Student: The target is a BppU family phage baseplate upper protein from Bacillales, and its binding site poses a mixed problem: greasy patches, acidic side chains and a strand edge with open backbone groups, all close together. How does one small binder satisfy all three? Here are the two chains.
Target: MTFKIKQNDTKIALKAVLENESGAIDLTGATVRFLMSNYSRSENIIDGLGDIKDAVNGEVWYVFSYDETDQAGIFKAEFEATFSDGRIETFPTEDYLTIEIIQDLG
Starting binder: VRFLGEEIYFDRRGGAYVANLYFLNEEDGERRYYVLIIFYDARSGQRVILAVQMDSRLFRRIRRRFPRLFERVYEEMRRRAQ

Modelled complex:
């Protein structure tokens, strides 16, 4: 099941917890970017800052703006954490989250 | 809160194993169904847990109440990825 969003819904929050084999990722002092693009393109259609809601437990939200959900389709996405020591880690590293924006029939 | 079941599959588009975890929460006579979606990257061991239509308080309650559930699901996804 992909994460599904209805086209042009307002204030949709993608609520995520980032983990590895050792457990939750400690995001203290980090910044997190949310990146989204369609599958055939290298250019991101979203590159925005995530809202770290619980740093110690790896909880980050991305709230879509109104115009970021105005195109229906299937998209790939990832979170990119930049830690205080400068290390960058992508979630997921090799694969992508799949997000579907469903056309509003109304 | 009650666990209803899980689905684990390979998402060919995402290239990852995905687990949907289904829950029923009943409070004050109101029943609500919730889904957690777990993306698992077998090469790195990373996971992204998406809490669909679930507030943080409920999510933390589920994590606390069902710790072995997540462990079992992670082990199963890891096994399938081998």
């Amino acid at each position: 099941m992909t994460f599904k969003i209805k086209q042009n819904d307002t204030k949709i929050a993608l609520k995520a917890v980032l983990e590895n084999e050792s457990g939750a990722i400690d995001l203290t002092g980090a910044t997190v970017r949310f990146l989204m693009s369609n599958y055939s393109r290298s250019e991101n259609i979203i590159d925005g800052l995530g809202d770290i809601k619980d740093a110690v437990n790896g909880e980050v939200w991305y709230v879509f703006s109104y115009d970021e959900t105005d195109q229906a389709g299937i998209f790939k996405a990832e979170f990119e954490a930049t830690f205080s020591d400068g290390r960058i880690e992508t979630f997921p590293t090799e694969d992508y989250l799949t997000i579907e924006i469903i056309q509003d029939l109304g | 809160v009650r666990f209803l079941g899980e689905e684990i599959y390979f998402d060919r588009r995402g290239g990852a194993y995905v687990a949907n975890l289904y829950f029923l929460n009943e409070e004050d006579g109101e029943r609500r169904y919730y889904v957690l979606i777990i993306f698992y990257d077998a090469r790195s061991g990373q996971r992204v847990i998406l809490a669909v239509q679930m507030d943080s308080r409920l999510f933390r309650r589920i994590r606390r109440r069902f710790p072995r559930l997540f462990e079992r699901v992670y082990e199963e996804m890891r096994r399938r990825a081998q």

Tutor: By giving each patch its own kind of partner. In the starting model, the binder's fourth strand pairs backbone to backbone with the target's K15, V17 and E19. V48 and L50 on that strand face greasy target residues such as L18, F91 and L97, while R47, R63 and R78 reach the acidic E19 and E21. Nothing here was measured at the bench: the structures and the binding outcomes are all computed.

Student: Start with A51Y, on the fourth strand. Could you give me your best estimate of whether it strengthens, weakens or preserves binding to the target?

Tutor: Strengthens, by this estimate, so A51Y joins the parent sequence. A51 offers only its backbone pairing with the target's K15. Y51 keeps that pairing, lays its side chain against K15 and hydrogen-bonds to the target's E59. The likely reason is that a large aromatic side chain with a polar hydroxyl can use both neighbors, where alanine reaches neither.

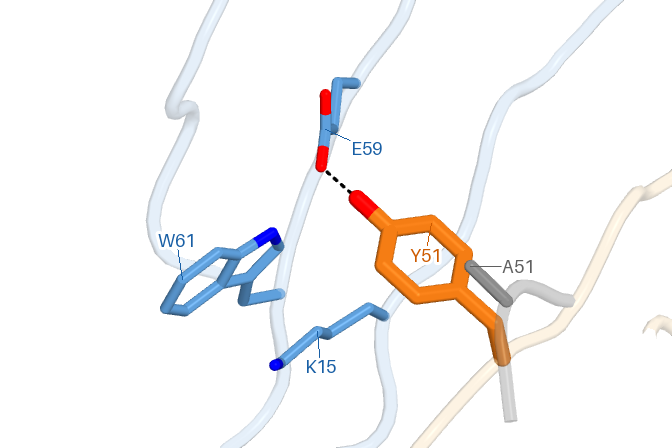
Close-up of A51Y, with the old side chain in gray, the new one in orange and the target's K15, E59 and W61 in blue. The close-ups each come from a single predicted structure, whose polar contacts are dashed; the text goes by what most predictions agree on, which may be fewer bonds.

Student: Next, G14R/F39Y, one substitution in the loop after strand 1 and one on strand 3. Would the pair hurt how this binder sticks to the target?

Tutor: Yes, it's predicted to hurt, and badly, so the parent sequence stands. G14 makes backbone hydrogen bonds to the target's Y39 and Y96. R14 gives those up for a salt bridge with D95, and D11 loses its bond to T98. Y39 of the binder still packs on the target's L97. Perhaps the new charge pair doesn't repay the lost backbone bonds, but the two substitutions can't be separated.

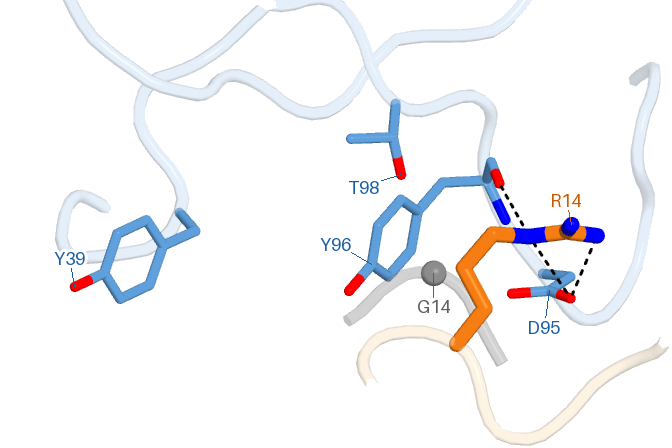
Close-up of G14R beside the target's Y39, D95, Y96 and T98.

Student: Will the target be bound less tightly after R47K/Y51R/S56E? Two of these sit on strand 4 and the third starts helix 1.

Tutor: Yes, far less tightly, according to the prediction, and the parent sequence is unchanged. Before, R47 pairs with the target's E19 through both backbone and charge, Y51 holds K15 and E59, and S56 has only slight contact with E59 and W61. Afterwards the model can't place the binder reliably, so there are no new contacts to interpret. One suspect is Y51R, which puts a positive charge where tyrosine had packed on the positive K15, though the trial doesn't isolate it.

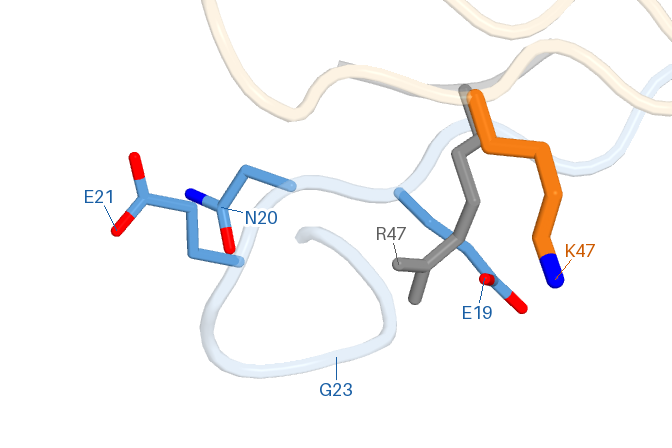
Close-up of R47K with the target's E19, N20, E21 and G23.

Student: Pick the right word for the V18F/V52E variant's binding: stronger or weaker? V18 is on strand 2, and V52 is in the loop after strand 4.

Tutor: Weaker, in the model's view; the parent sequence stays. F18 now packs on the target's M1, which V18 hardly met. E52 keeps what V52 had, packing on F3 and a backbone bond to K15. Elsewhere, G14 loses its backbone bond with Y96. The direct contacts don't account for the result.

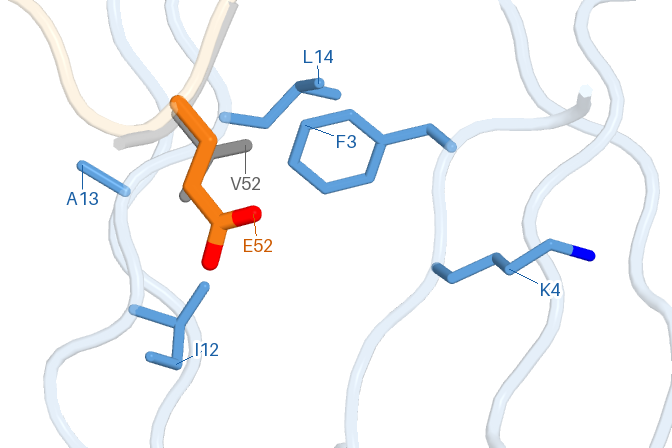
Close-up of V52E with the target's F3, K4, I12, A13 and L14.

Student: Now R13T/N20T, in the first loop and on strand 2. What is your best estimate: does it strengthen, weaken or preserve binding?

Tutor: Weakens, by this estimate, and the parent sequence carries on. R13 packs on the target's Y39 and I74, whereas T13 touches only T98. T20 actually gains contact with M1, including a hydrogen bond to its backbone. A plausible reading is that the shorter threonine at 13 covers too little surface, but the substitutions came together.

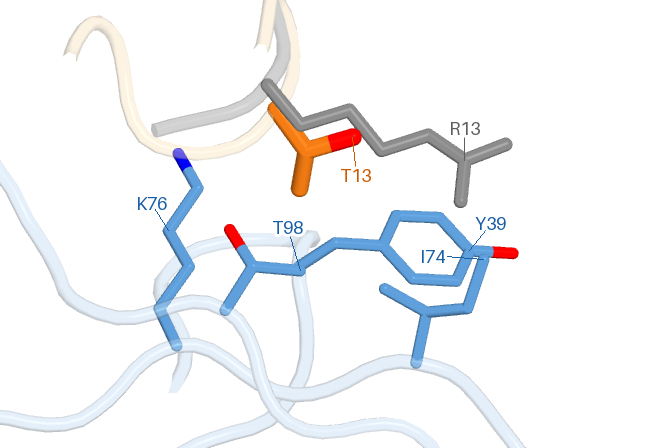
Close-up of R13T with the target's Y39, I74, K76 and T98.

Student: Would V52K/Q53D, side by side in the loop after strand 4, hurt how this binder sticks to the target?

Tutor: No, it should help, actually, if the prediction holds, and both substitutions enter the parent sequence. K52 still packs on the target's F3, though residue 52 loses its backbone bond to K15. Position 53 has no steady contact before or after. The contacts leave the gain unexplained.

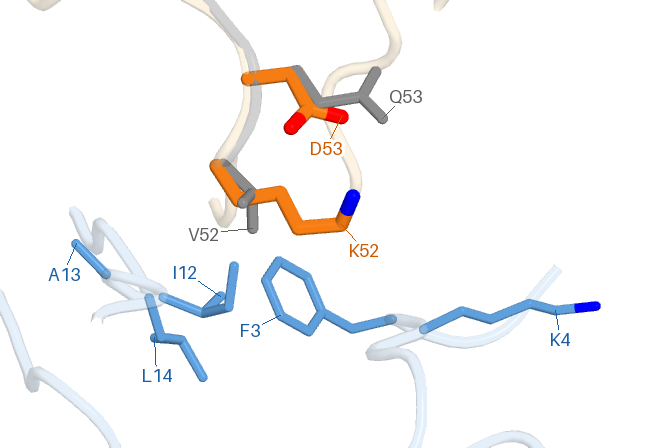
Close-up of V52K and Q53D with the target's F3, K4, I12, A13 and L14.

Student: Will the target be bound less tightly after Y9F/D55R/R78K? That touches strand 1, the loop before helix 1, and helix 2.

Tutor: Yes, less tightly, the model predicts, so the parent sequence is kept. Y9 packs on the target's M1 and hydrogen-bonds to its backbone; F9 does neither. R78 has a salt bridge with E21 that K78 nearly loses, and residue 55 only grazes K15 either way. Phenylalanine lacks tyrosine's hydroxyl, which may matter here, but R13 also loses its packing, so blame stays shared.

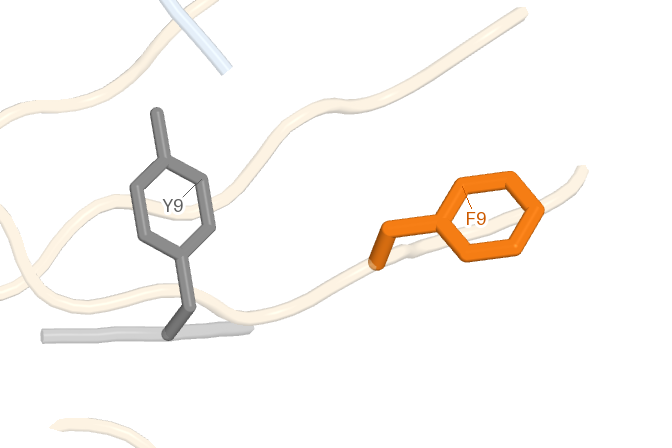
Close-up of Y9F, with the old binder laid onto the new pose and no target residue close enough to be drawn.

Student: Pick the right word for the R63K/R78Y variant's binding: stronger or weaker? Both residues are on helices.

Tutor: Neither; about equal, as predicted, and the parent sequence remains. K63 keeps R63's salt bridge with the target's E19, as its matching charge would allow. Y78 drops R78's salt bridge with E21 and finds no steady partner, so that outlying charge pair seems to add little.

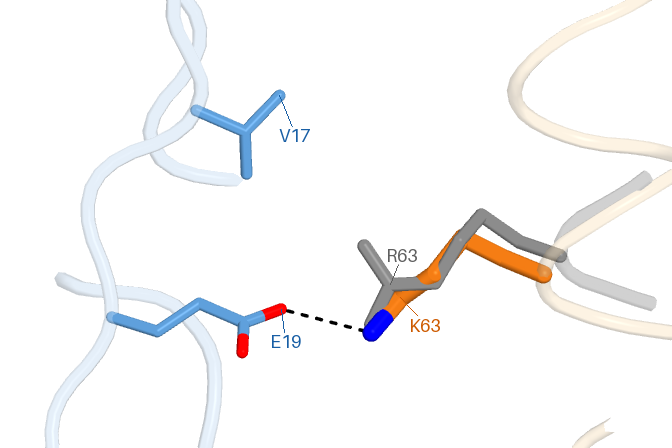
Close-up of R63K with the target's V17 and E19.

Student: What about Y51A, alone on strand 4? Does it strengthen, weaken or preserve binding, at your best estimate?

Tutor: Weakens, by this estimate, leaving the parent sequence as it was. A51 keeps the backbone pairing with the target's K15 but loses the packing there and the hydrogen bond to E59. With nothing else changed, the loss points to tyrosine's side chain.

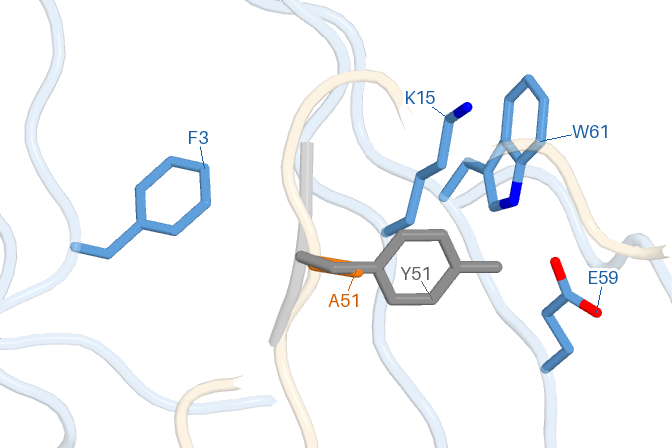
Close-up of Y51A with the target's F3, K15, E59 and W61.

Student: Would R13V/R47H hurt how this binder sticks to the target?

Tutor: No, likely no real effect, by the model's reckoning, and the parent sequence holds. V13 still packs on the target's Y39 and I74, and adds T98. H47 keeps the backbone pairing with E19 but loses R47's salt bridge and its bond to the backbone of N20. Greasy contact at 13 may offset lost charge at 47, though the pair can't show that.

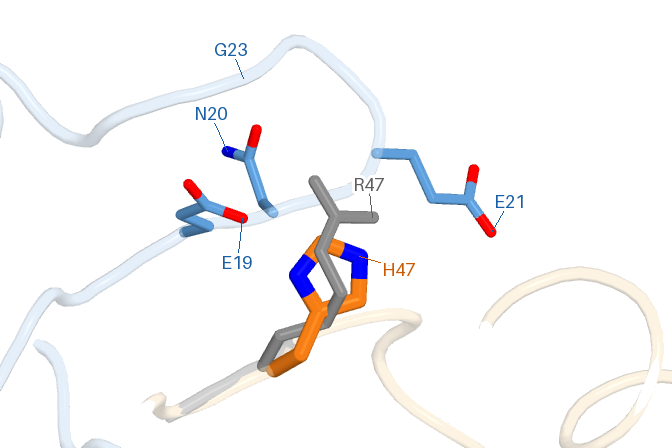
Close-up of R47H with the target's E19, N20, E21 and G23.

Student: Will the target be bound less tightly after S56V, at the start of helix 1?

Tutor: No, equally tightly, in the prediction; the parent sequence doesn't change. S56 hydrogen-bonds to the target's E59, and V56 merely brushes it. That bond appears to be worth little, perhaps because Y51 also bonds to E59.

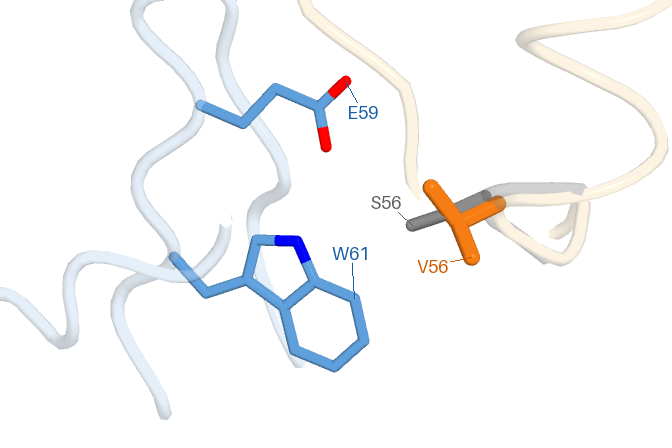
Close-up of S56V with the target's E59 and W61.

Student: Pick the right word for the I49Q variant's binding: stronger or weaker? This one is mid-strand 4.

Tutor: Weaker, the computation suggests, so I49 stays in the parent sequence. The backbone pairing with the target's V17 survives in Q49. Swapping a greasy side chain for a polar one beside valine is the likely cost, although the listed contacts barely show it.

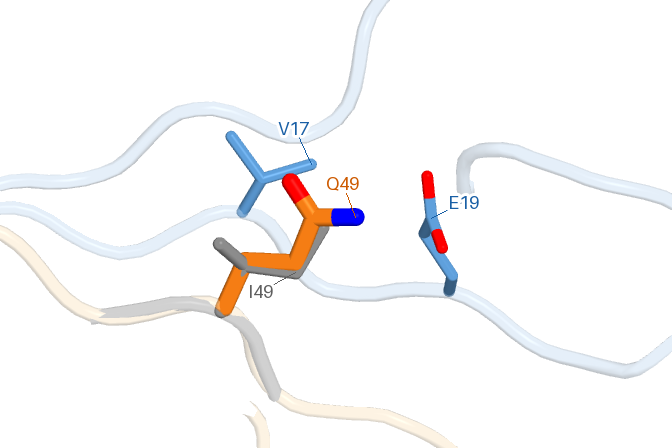
Close-up of I49Q with the target's V17 and E19.

Student: Then G14D/A16W/Y74T, in the first loop, on strand 2 and on helix 2. Your best estimate: strengthens, weakens or preserves?

Tutor: Weakens, by this estimate, and the parent sequence is retained. W16 spreads over the target's P92, D95, Y96 and L97, where A16 met only D95. But D14 trades G14's backbone bonds to Y39 and Y96 for a salt bridge with K76 and a bond to T98, and T74 loses Y74's bond to E19. The extra packing evidently doesn't cover the combined losses.

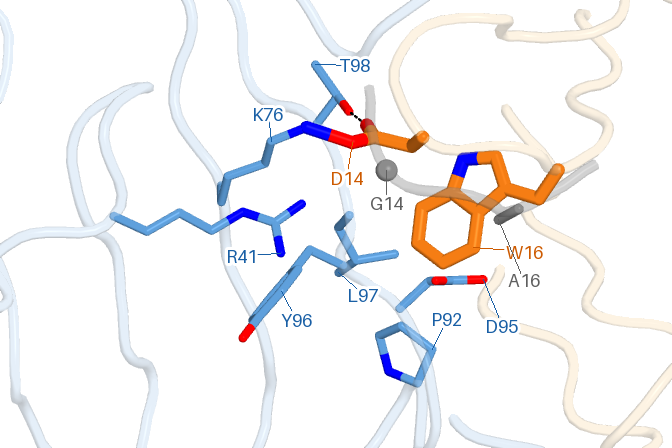
Close-up of G14D and A16W with the target's R41, K76, P92, D95, Y96, L97 and T98.

Student: Would R13K/A16L/I37T, in the first loop and on strands 2 and 3, hurt how this binder sticks to the target?

Tutor: No, it's predicted to help, and all three substitutions join the parent sequence. K13 keeps R13's packing on the target's Y39 and I74, and T37 keeps I37's packing on F3. L16 reaches P92, D95, Y96 and L97, where A16 had only D95. Leucine's larger greasy surface is the likeliest contributor, but it isn't isolated.

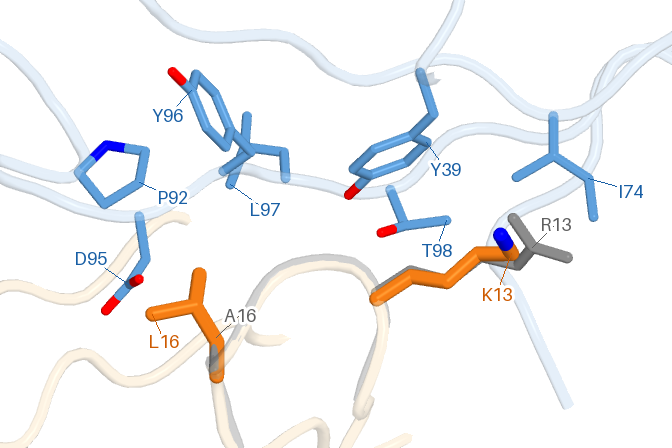
Close-up of R13K and A16L with the target's Y39, I74, P92, D95, Y96, L97 and T98.

Student: Will the target be bound less tightly after E7Q/L16P, on strands 1 and 2?

Tutor: Yes, less tightly, by prediction, so the parent sequence stays put. E7 packs on the target's M1 and bonds to its backbone; Q7 does neither. P16 loses all of L16's packing. Proline is smaller and poorly suited to strands, which may contribute, but both positions lose contact at once.

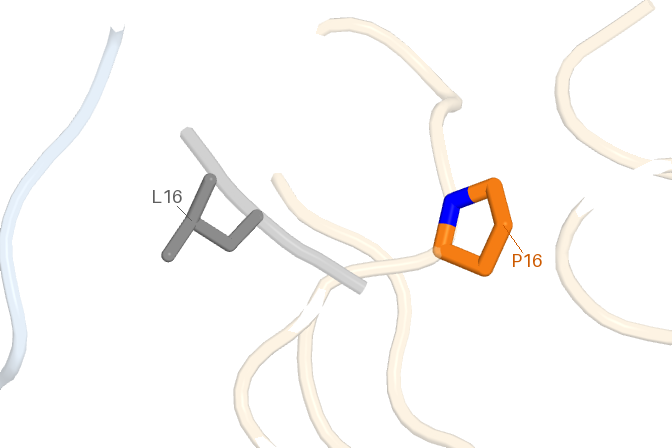
Close-up of L16P, with the old binder laid onto the new pose and no target residue close enough to be drawn.

Student: Pick the right word for the L16I variant's binding: stronger or weaker?

Tutor: Neither; about equal, the model expects, and L16 stays in the parent sequence. I16 still packs on the target's P92 and D95 but not on Y96 or L97. Isoleucine is just as greasy, which may be why the narrower contact costs nothing visible.

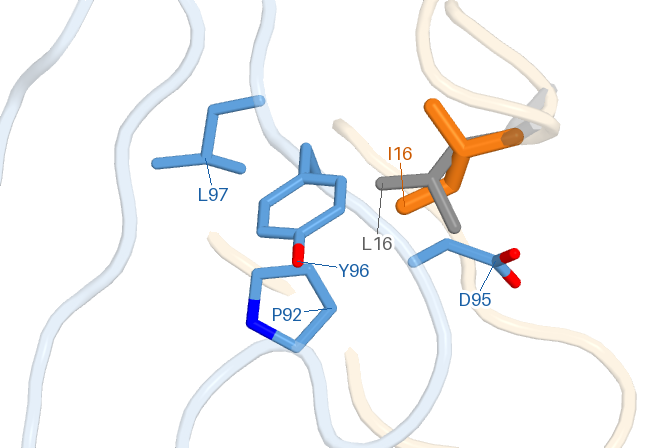
Close-up of L16I with the target's P92, D95, Y96 and L97.

Student: So which design comes out on top?

Tutor: The parent sequence as it now stands, carrying R13K, A16L, I37T, A51Y, V52K and Q53D. It is predicted to bind far better than the starting design.
Best design: VRFLGEEIYFDRKGGLYVANLYFLNEEDGERRYYVLTIFYDARSGQRVILYKDMDSRLFRRIRRRFPRLFERVYEEMRRRAQ

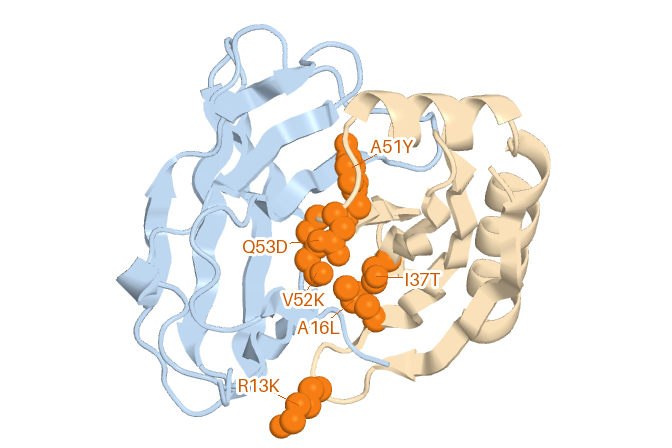
The whole final complex, with the target in pale blue, the binder in pale orange and the side chains that differ from the start as orange spheres.

Student: What does this target want from a binder, then?

Tutor: The predictions favor a fourth strand that pairs with the target's K15, V17 and E19. On it, position 51 wants tyrosine, the best supported choice, and 49 wants a greasy side chain rather than a polar one. Position 16 seems to suit leucine or isoleucine against P92 and D95. Position 13 appears to need enough length or grease to cover Y39 and I74; threonine looks too small. Keep G14, since both charged replacements came with lost backbone bonds and weaker predictions, though never alone. Y9 and E7 probably help hold M1, again without an isolated test. At 52, lysine came with a gain and glutamate with a loss, both in company and unexplained. A positive charge at 63 keeps E19 paired, while 56 and 78 look tolerant. Above all, avoid trading backbone bonds or well-packed side chains for a lone new charge.